# Editing a minibinder against peptidase M52

Target, peptidase M52 from Mycobacteriaceae: MTGDALVIGIGNEYRSDDGVGLVIAAEVAKRQLPGVEVLSSSSDPGPILDAWTGSPLVIVVDAASGPGAVAGRIRRWNPGEIQQPTGVSSHSLGLPEIYALGQALGRIPERLTVILVEIEDVSHGVGLSTAVAAAVPPAVESVLAELQTVV

Starting binder, 65 residues: HHPMTLEEKLERIFMRNLRKYLRLYYRVKHNDDDGDDDEIEILEDRGDFLIKLFRFMLKVLREQQ

Folding the sequences together gives this model.
């Protein structure tokens, strides 16, 4: 593989822990990895589908919340290969729906991996809780490890 | 039985999200008028996504042909 990969951070930096995907994407972008493009986004179907169609590897980084979430816990999900992350309730609205739209339209990447950081605080504000901030380095390592499966 | 058309697939995706939005809307409305600000912001986020989803689907359906 020549290393054409896309990392998409999804979130909202003004909603406390819901900014975690954006923080992780920014950290990956600082590495300036050859053949890796980094995008920060909201959950908008058009831009995401346009960006990821035909990509050899897409890694989405996003927050997950809901009953049973443990702040800072990292989950991995592969919609094309593994359908059911046990005990995960995605906070990021629309990603499964955007993937379903992609399938219906033939607009999917060759590989898609979703890395979720479980969160607890979605109140209005800037900055990550201590537990979620501590998850950023290991989540970045998970992104880097996934990128090595292509390169 | 017949294979689903593109319109039927898009309709199912939209309706699923609309139902999720409405469930949250009625939960927020019935819980308390001084309700949880986090839930209100989540409801707004879902509404924004639903609007984006609808606009995207209209664009796709106009471009069909």
């Amino acid at each position: 593989m020549t290393g054409d990969a896309l990392v998409i951070g999804i979130g909202n930096e003004y909603r406390s822990d819901d900014g975690v995907g954006l923080v992780i994407a920014a950290e990956v972008a600082k590495r300036q990895l050859p053949g890796v493009e980094v995008l920060s986004s909201s959950s908008d179907p058009g831009p995401i589908l346009d960006a990821w169609t035909g990509s050899p590897l897409v890694i989405v980084v996003d927050a997950a919340s809901g009953p049973g979430a443990v702040a800072g816990r990292i989950r991995r999900w592969n919609p094309g290969e593994i359908q059911q992350p046990t005990g995960v309730s995605s906070h990021s609205l629309g990603l499964p729906e955007i993937y379903a739209l992609g399938q219906a339209l033939g607009r999917i990447p060759e590989r898609l991996t979703v890395i979720l950081v479980e969160i607890e605080d979605v109140s209005h504000g800037v900055g990550l809780s201590t537990a979620v901030a501590a998850a950023v380095p290991p989540a970045v390592e998970s992104v880097l490890a996934e990128l090595q499966t292509v390169v | 039985h017949h294979p689903m058309t593109l319109e039927e697939k898009l309709e199912r995706i939209f309706m699923r999200n609309l139902r999720k939005y409405l469930r949250l809307y009625y939960r927020v409305k019935h819980n308390d008028d001084d309700g949880d600000d986090d839930e209100i912001e989540i409801l707004e986020d879902r509404g924004d996504f639903l609007i984006k989803l609808f606009r995207f689907m209209l664009k796709v359906l106009r471009e069909q042909q």

The site combines a largely nonpolar helical patch (target P45, G46, L49, I98, A100, L101, A104 and L105), the adjacent acidic E97, and loops carrying R15, D44, L93 and H124. The binder meets it with two helices.

Every structure and effect on binding here comes from computation, not experiment. Each step edits the incumbent, the best design so far. All edits are in the binder.

## 1. L10→N + I13→A + F49→L

This variant's predicted affinity sinks far below the incumbent's, and no reliable pose emerges. In the incumbent, binder I13 rests on target A100 and L101, L10 grazes L101, and F49 spreads across target S43, P45, G94, E97 and I98. The edits all remove nonpolar surface, a plausible shared cause.

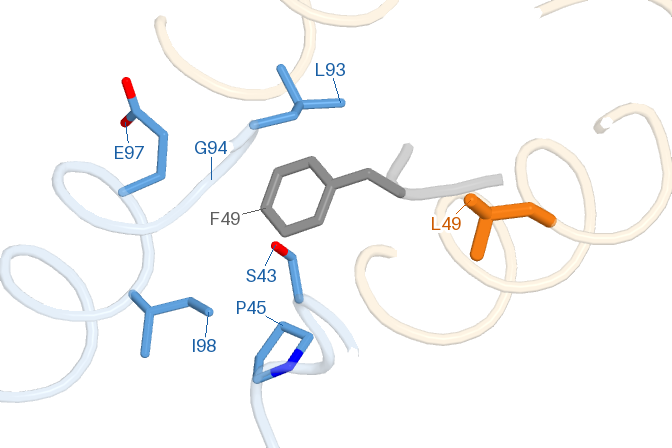
F49→L laid onto the incumbent's pose near target P45, G94, E97 and I98, with the old side chain gray, the new one orange and target residues blue. Each close-up shows one of several predicted models, with close polar atoms joined by dashes; some don't hold up in repeat predictions, and the text doesn't count them.

## 2. E41→Q + L53→P

Introduced into the incumbent, these edits produce a large predicted loss in binding, leaving the pose uncertain. Glutamine cannot keep binder E41's salt bridge to target R15. Proline replaces a leucine touching target L101 and probably distorts helix 2, since it lacks a backbone hydrogen-bond donor.

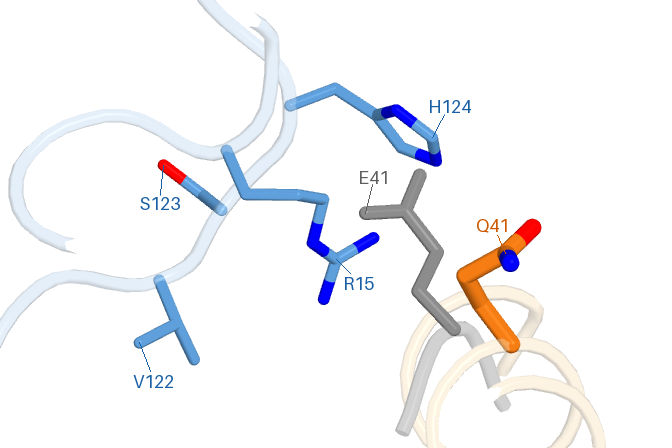
E41→Q beside target R15, V122, S123 and H124.

## 3. I13→F + D38→Y

The binder bearing this pair is expected to stick worse than the incumbent. Binder I13 fits against target A100 and L101, while D38 only brushes target V122 and S123. Either ring might crowd its site, but there is no dependable pose to show it.

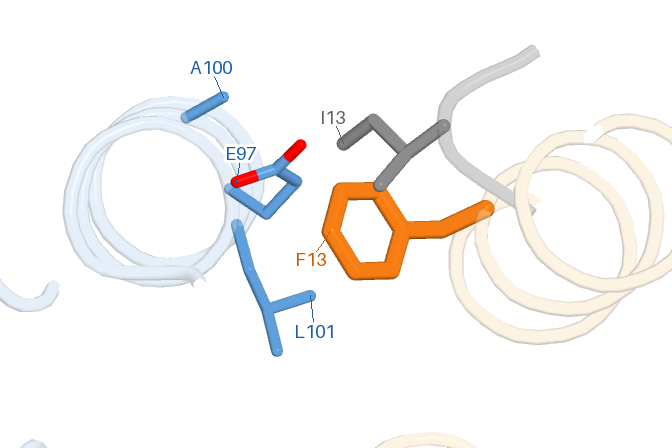
I13→F beside target E97, A100 and L101.

## 4. E41→R + K52→H

The variant's affinity probably falls below the incumbent's. Binder R41 still touches target R15, but loses the salt bridge and the hydrogen bond to target H124. Binder E44 now pairs with R15, and H52 keeps the lysine's contact with target D44. Placing one arginine beside another may explain the decline.

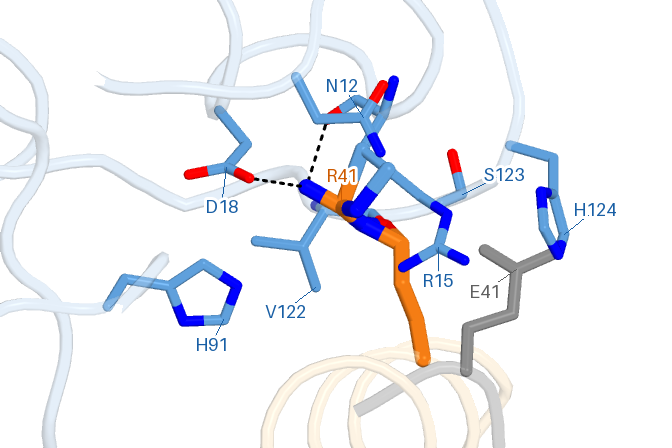
E41→R among target R15, V122, S123 and H124.

## 5. K9→Y + I13→A + R16→A

These edits bring a steep loss in computed binding, with no trustworthy pose. In the incumbent, binder K9 leans on target A104, I13 covers A100 and L101, and R16 pairs with target E97. The alanines probably cost helix 1 both nonpolar packing and a charge pair.

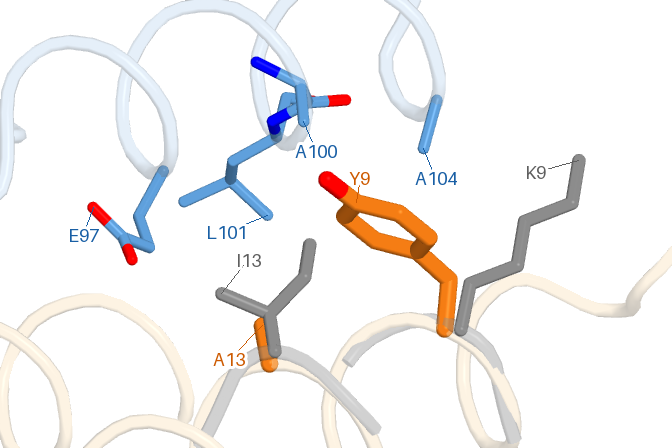
K9→Y + I13→A facing target E97, A100, L101 and A104.

## 6. L6→M + D38→I + F49→L

This binder is predicted to hold the target less well than the incumbent. Binder M6 keeps target L105 but lets go of A104, and I38 finds no lasting partner. The leucine at binder position 49 merely grazes target G94, suggesting that it cannot cover the surface the phenylalanine does.

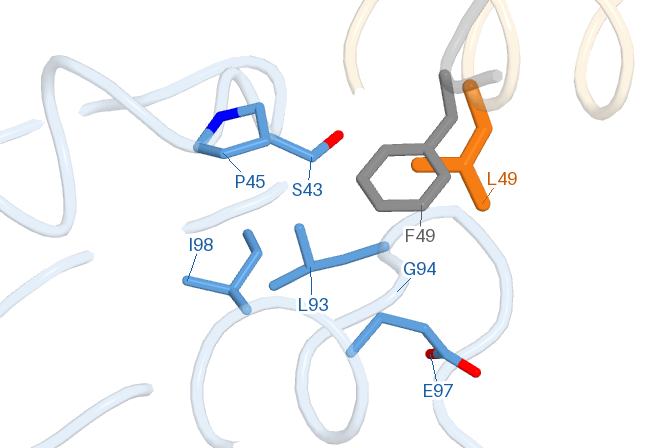
F49→L near target S43, P45, G94, E97 and I98.

## 7. L6→F + D38→R + K52→R

Predicted affinity drops well below the incumbent's, and the pose is unresolved. The edits enlarge binder L6 against target A104 and L105, reverse a charge near target V122, and alter the basic group beside target D44. The old contacts do not identify a culprit.

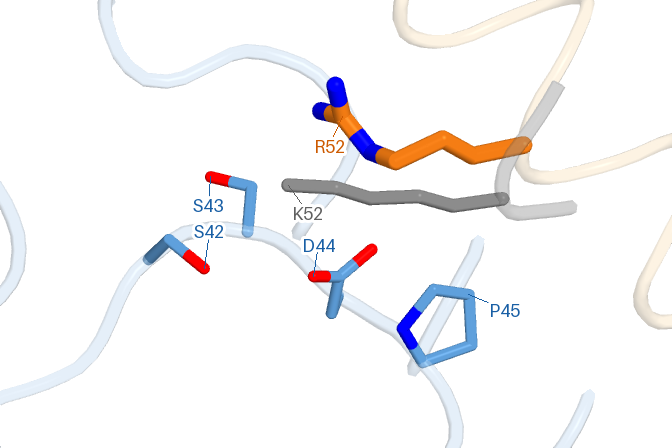
K52→R beside target S42, S43, D44 and P45.

## 8. N17→A + N31→K + M57→I

Added to the incumbent, these edits produce a large predicted gain in binding. Binder A17 gives up the asparagine's hydrogen bond to target E97 but still touches it. I57 just reaches target L101, while loop residue K31 stays off the interface. Binder I13 also gains target E97, and E44 pairs with target R15. Alanine's preference for helices may help the binder settle, though no edit is tested alone. This variant becomes the incumbent.

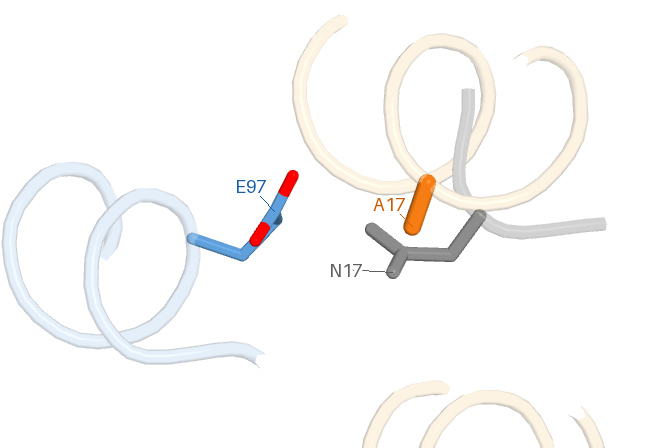
N17→A beside target E97.

## 9. K9→F + E41→Y + F49→I

The binder with these edits is expected to stick far worse than the incumbent, and it has no convincing pose. Rings replace binder K9 on target A104 and E41 at its salt bridge with target R15. Isoleucine probably cannot reproduce F49's broad contact from target P45 to I98.

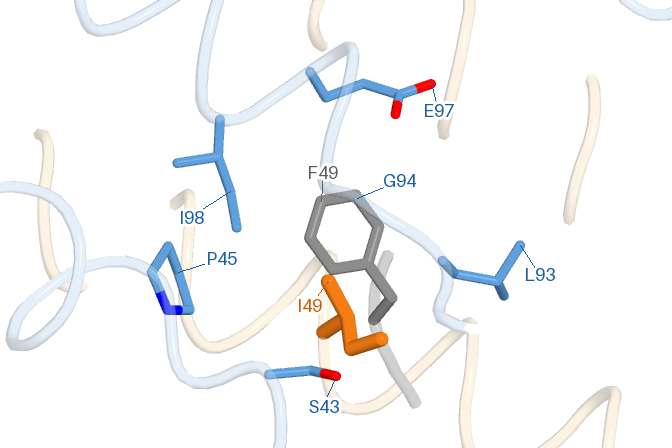
F49→I near target P45, G94, E97 and I98.

## 10. D38→N + L53→M

This variant's affinity probably rises above the incumbent's. Binder D38 sits near the like-charged target D121; neutral N38 removes that likely repulsion and hydrogen-bonds to the backbone of target E120 and V122. Flexible M53 keeps target L101 and also reaches E97, while binder I57 settles onto L101. Binder E44 loses its pairing with target R15. Both edits carry forward.

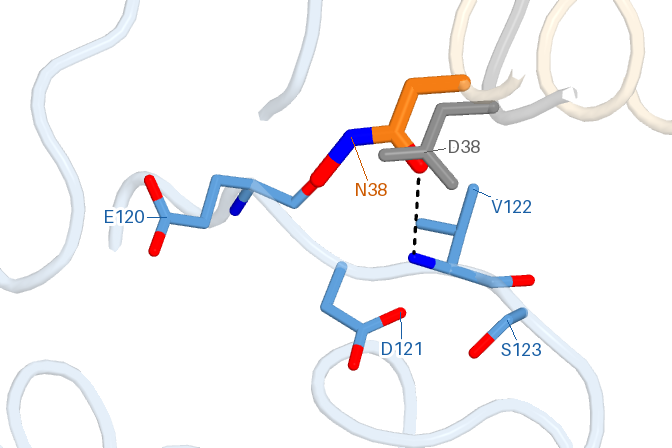
D38→N against target E120, D121, V122 and S123.

## 11. R27→E + N38→T

These edits produce essentially no net change in predicted binding. Binder E27 loses the arginine's contact with target P67, and T38 only skims target E120 and V122, without the backbone hydrogen bonds. Those interactions appear dispensable, although binder I42's new contact with target H91 may compensate. The incumbent stays.

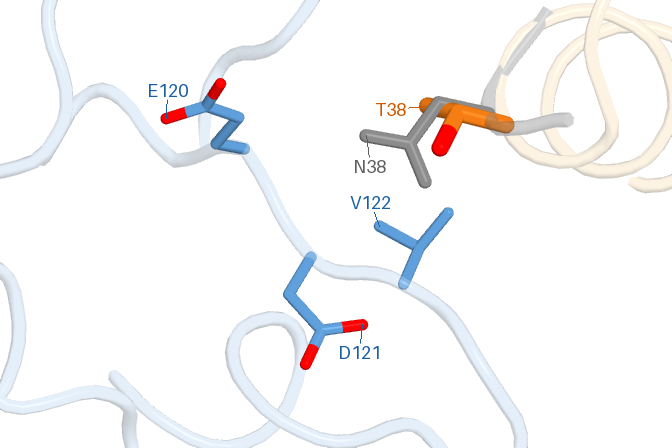
N38→T beside target E120, D121 and V122.

## 12. L6→Y + E41→Y + F56→N

This binder is modelled as sticking much less well than the incumbent. Binder Y41 gains hydrogen bonds to target N12 and D18, but Y6 loses target A104. N56 barely reaches the P45, G46, L49 and L101 patch that the phenylalanine covers on the target, and loses L105. Binder M53 also leaves target L101. Lost nonpolar packing seems to outweigh the new bonds.

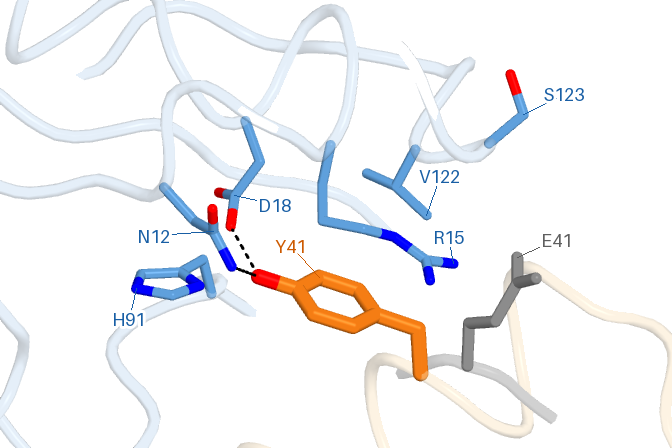
E41→Y among target N12, R15, D18 and V122.

## 13. L10→E + A17→S + R46→K

The variant's computed affinity falls far below the incumbent's, with no credible pose. Binder E10 brings charge near nonpolar target L101 and A104, and S17, next to target E97, favors a helix less than alanine. K46 may miss the arginine's contacts with target L93 and the S90 backbone. Any of these could contribute.

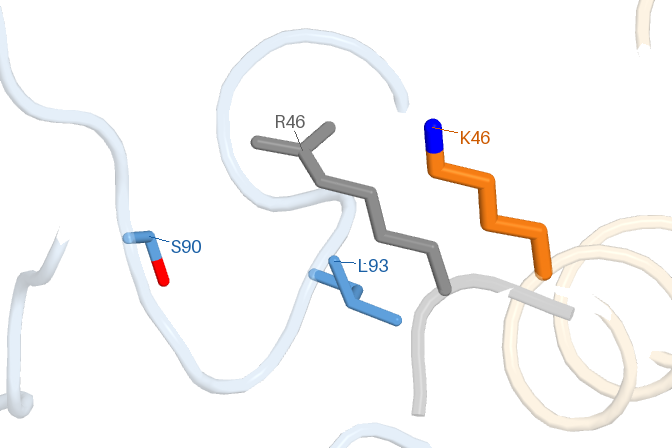
R46→K near target S90 and L93.

## 14. I13→D + F49→S + I57→D

Together, these edits cause a major predicted loss in binding, and placement on the target is uncertain. Binder I13 and I57 both lie on target L101, where aspartates would be costly to bury and might be repelled by nearby E97. Serine also removes binder F49's ring.

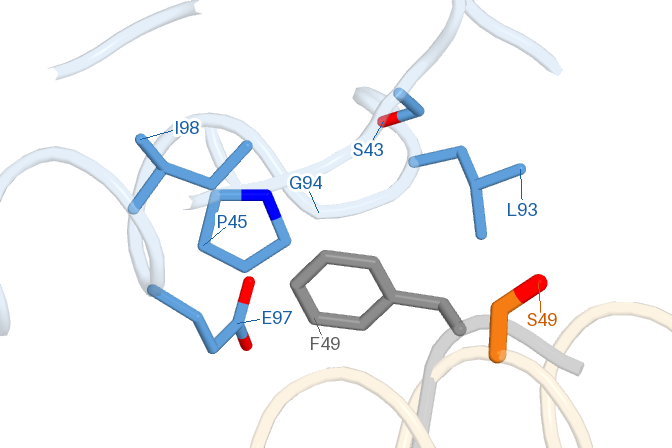
F49→S laid onto the incumbent's pose near target P45, G94, E97 and I98.

## 15. R27→E + N38→T + E41→A

This binder is expected to stick about as well as the incumbent, which is retained. It differs from step 11 only by E41→A. Binder A41 keeps target V122 but loses R15, and binder D45's salt bridge to R15 disappears too. In this background the glutamate seems unnecessary, so its removal alone may not explain other losses involving position 41.

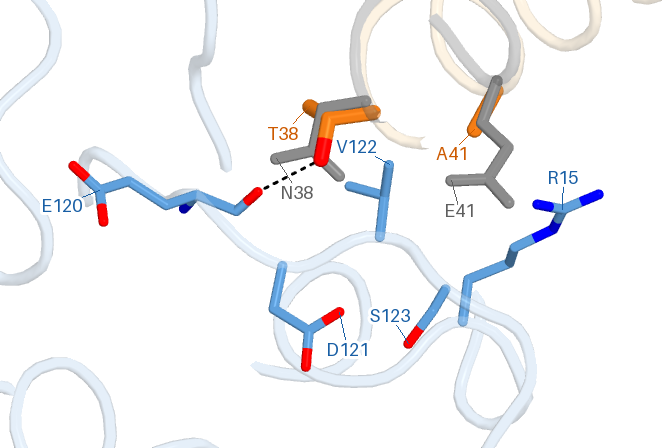
N38→T + E41→A near target R15, E120 and V122.

## 16. D45→N + M53→F + F56→I

Affinity probably sinks far below the incumbent's. Binder N45 loses the salt bridge to target R15. F53 adds target P45, but I56 gives up target G46, L49 and L105, and binder L6 and I57 slip off target L105 and L101 respectively. A ring at position 53 apparently does not make up for these losses.

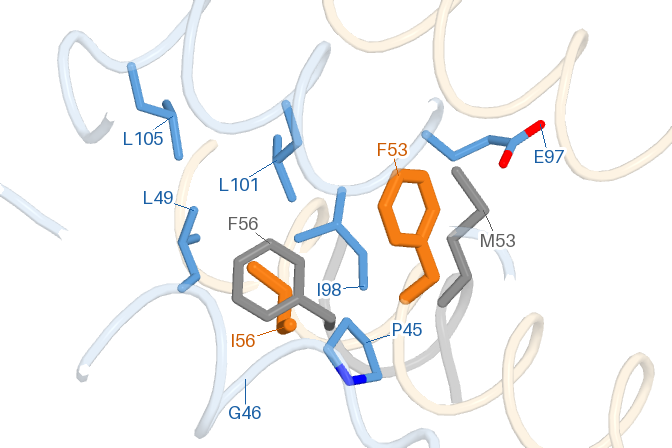
M53→F + F56→I against target P45, L49, L101 and L105.

## 17. I42→L + D45→R + R46→D

Introduced into the incumbent, these edits produce a predicted gain in binding. Binder R45 trades the aspartate's salt bridge with target R15 for one with target D18, and hydrogen-bonds to target S65 and S92. Binder E44 takes over the pairing with R15. D46 exchanges a hydrogen bond to the target's S90 backbone for one to L93, and lies against S92 and L93. L42 rests more fully on target V122, and binder L50 gains target L93. The swapped charges seem to suit these loops, though their effect cannot be separated from L42's. All three edits are kept.

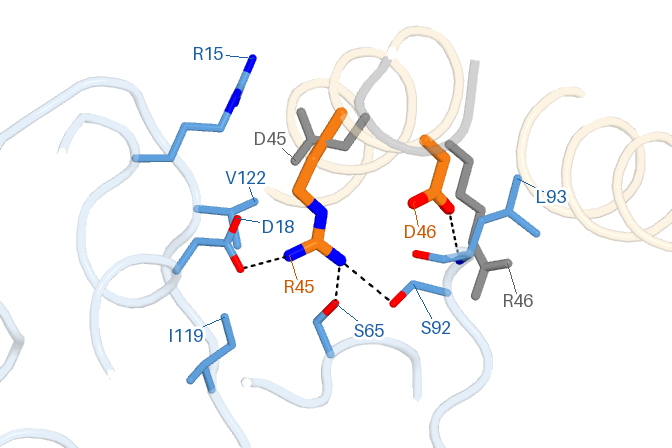
D45→R + R46→D among target R15, D18, S65, S92 and L93.

## The resulting design

The best design combines the edits of steps 8, 10 and 17. Its modelled interface is confident, and it is predicted to bind far better than the start.

Final binder: HHPMTLEEKLERIFMRALRKYLRLYYRVKHKDDDGDDNEIELLERDGDFLIKMFRFILKVLREQQ

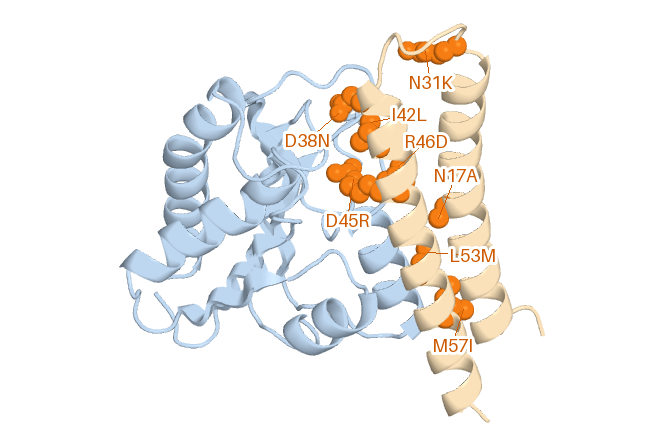
The whole final complex, with the target pale blue, the binder pale orange and side chains that differ from the start as orange spheres.

## What the target wants

The predictions favor aromatic rings at binder positions 49 and 56, covering the target surface from P45 to I98 and L105. Around them, they favor aliphatic side chains at 6, 13, 53, 57 and 60, against target A100, L101, A104 and L105. Alanine suits binder position 17, with K20 supplying a positive partner for target E97.

At the target's loops, the favored arrangement has binder R45 reaching D18, D46 meeting the L93 backbone, L42 on V122 and E44 opposite R15. Binder position 38 does well with neutral, polar asparagine or threonine near target D121, and position 41 tolerates alanine.

The predictions disfavor shrinking either ring, placing acids near target L101, putting proline in helix 2, and bulky residues at binder position 41. These preferences are inferred from grouped edits, so each individual contribution remains uncertain.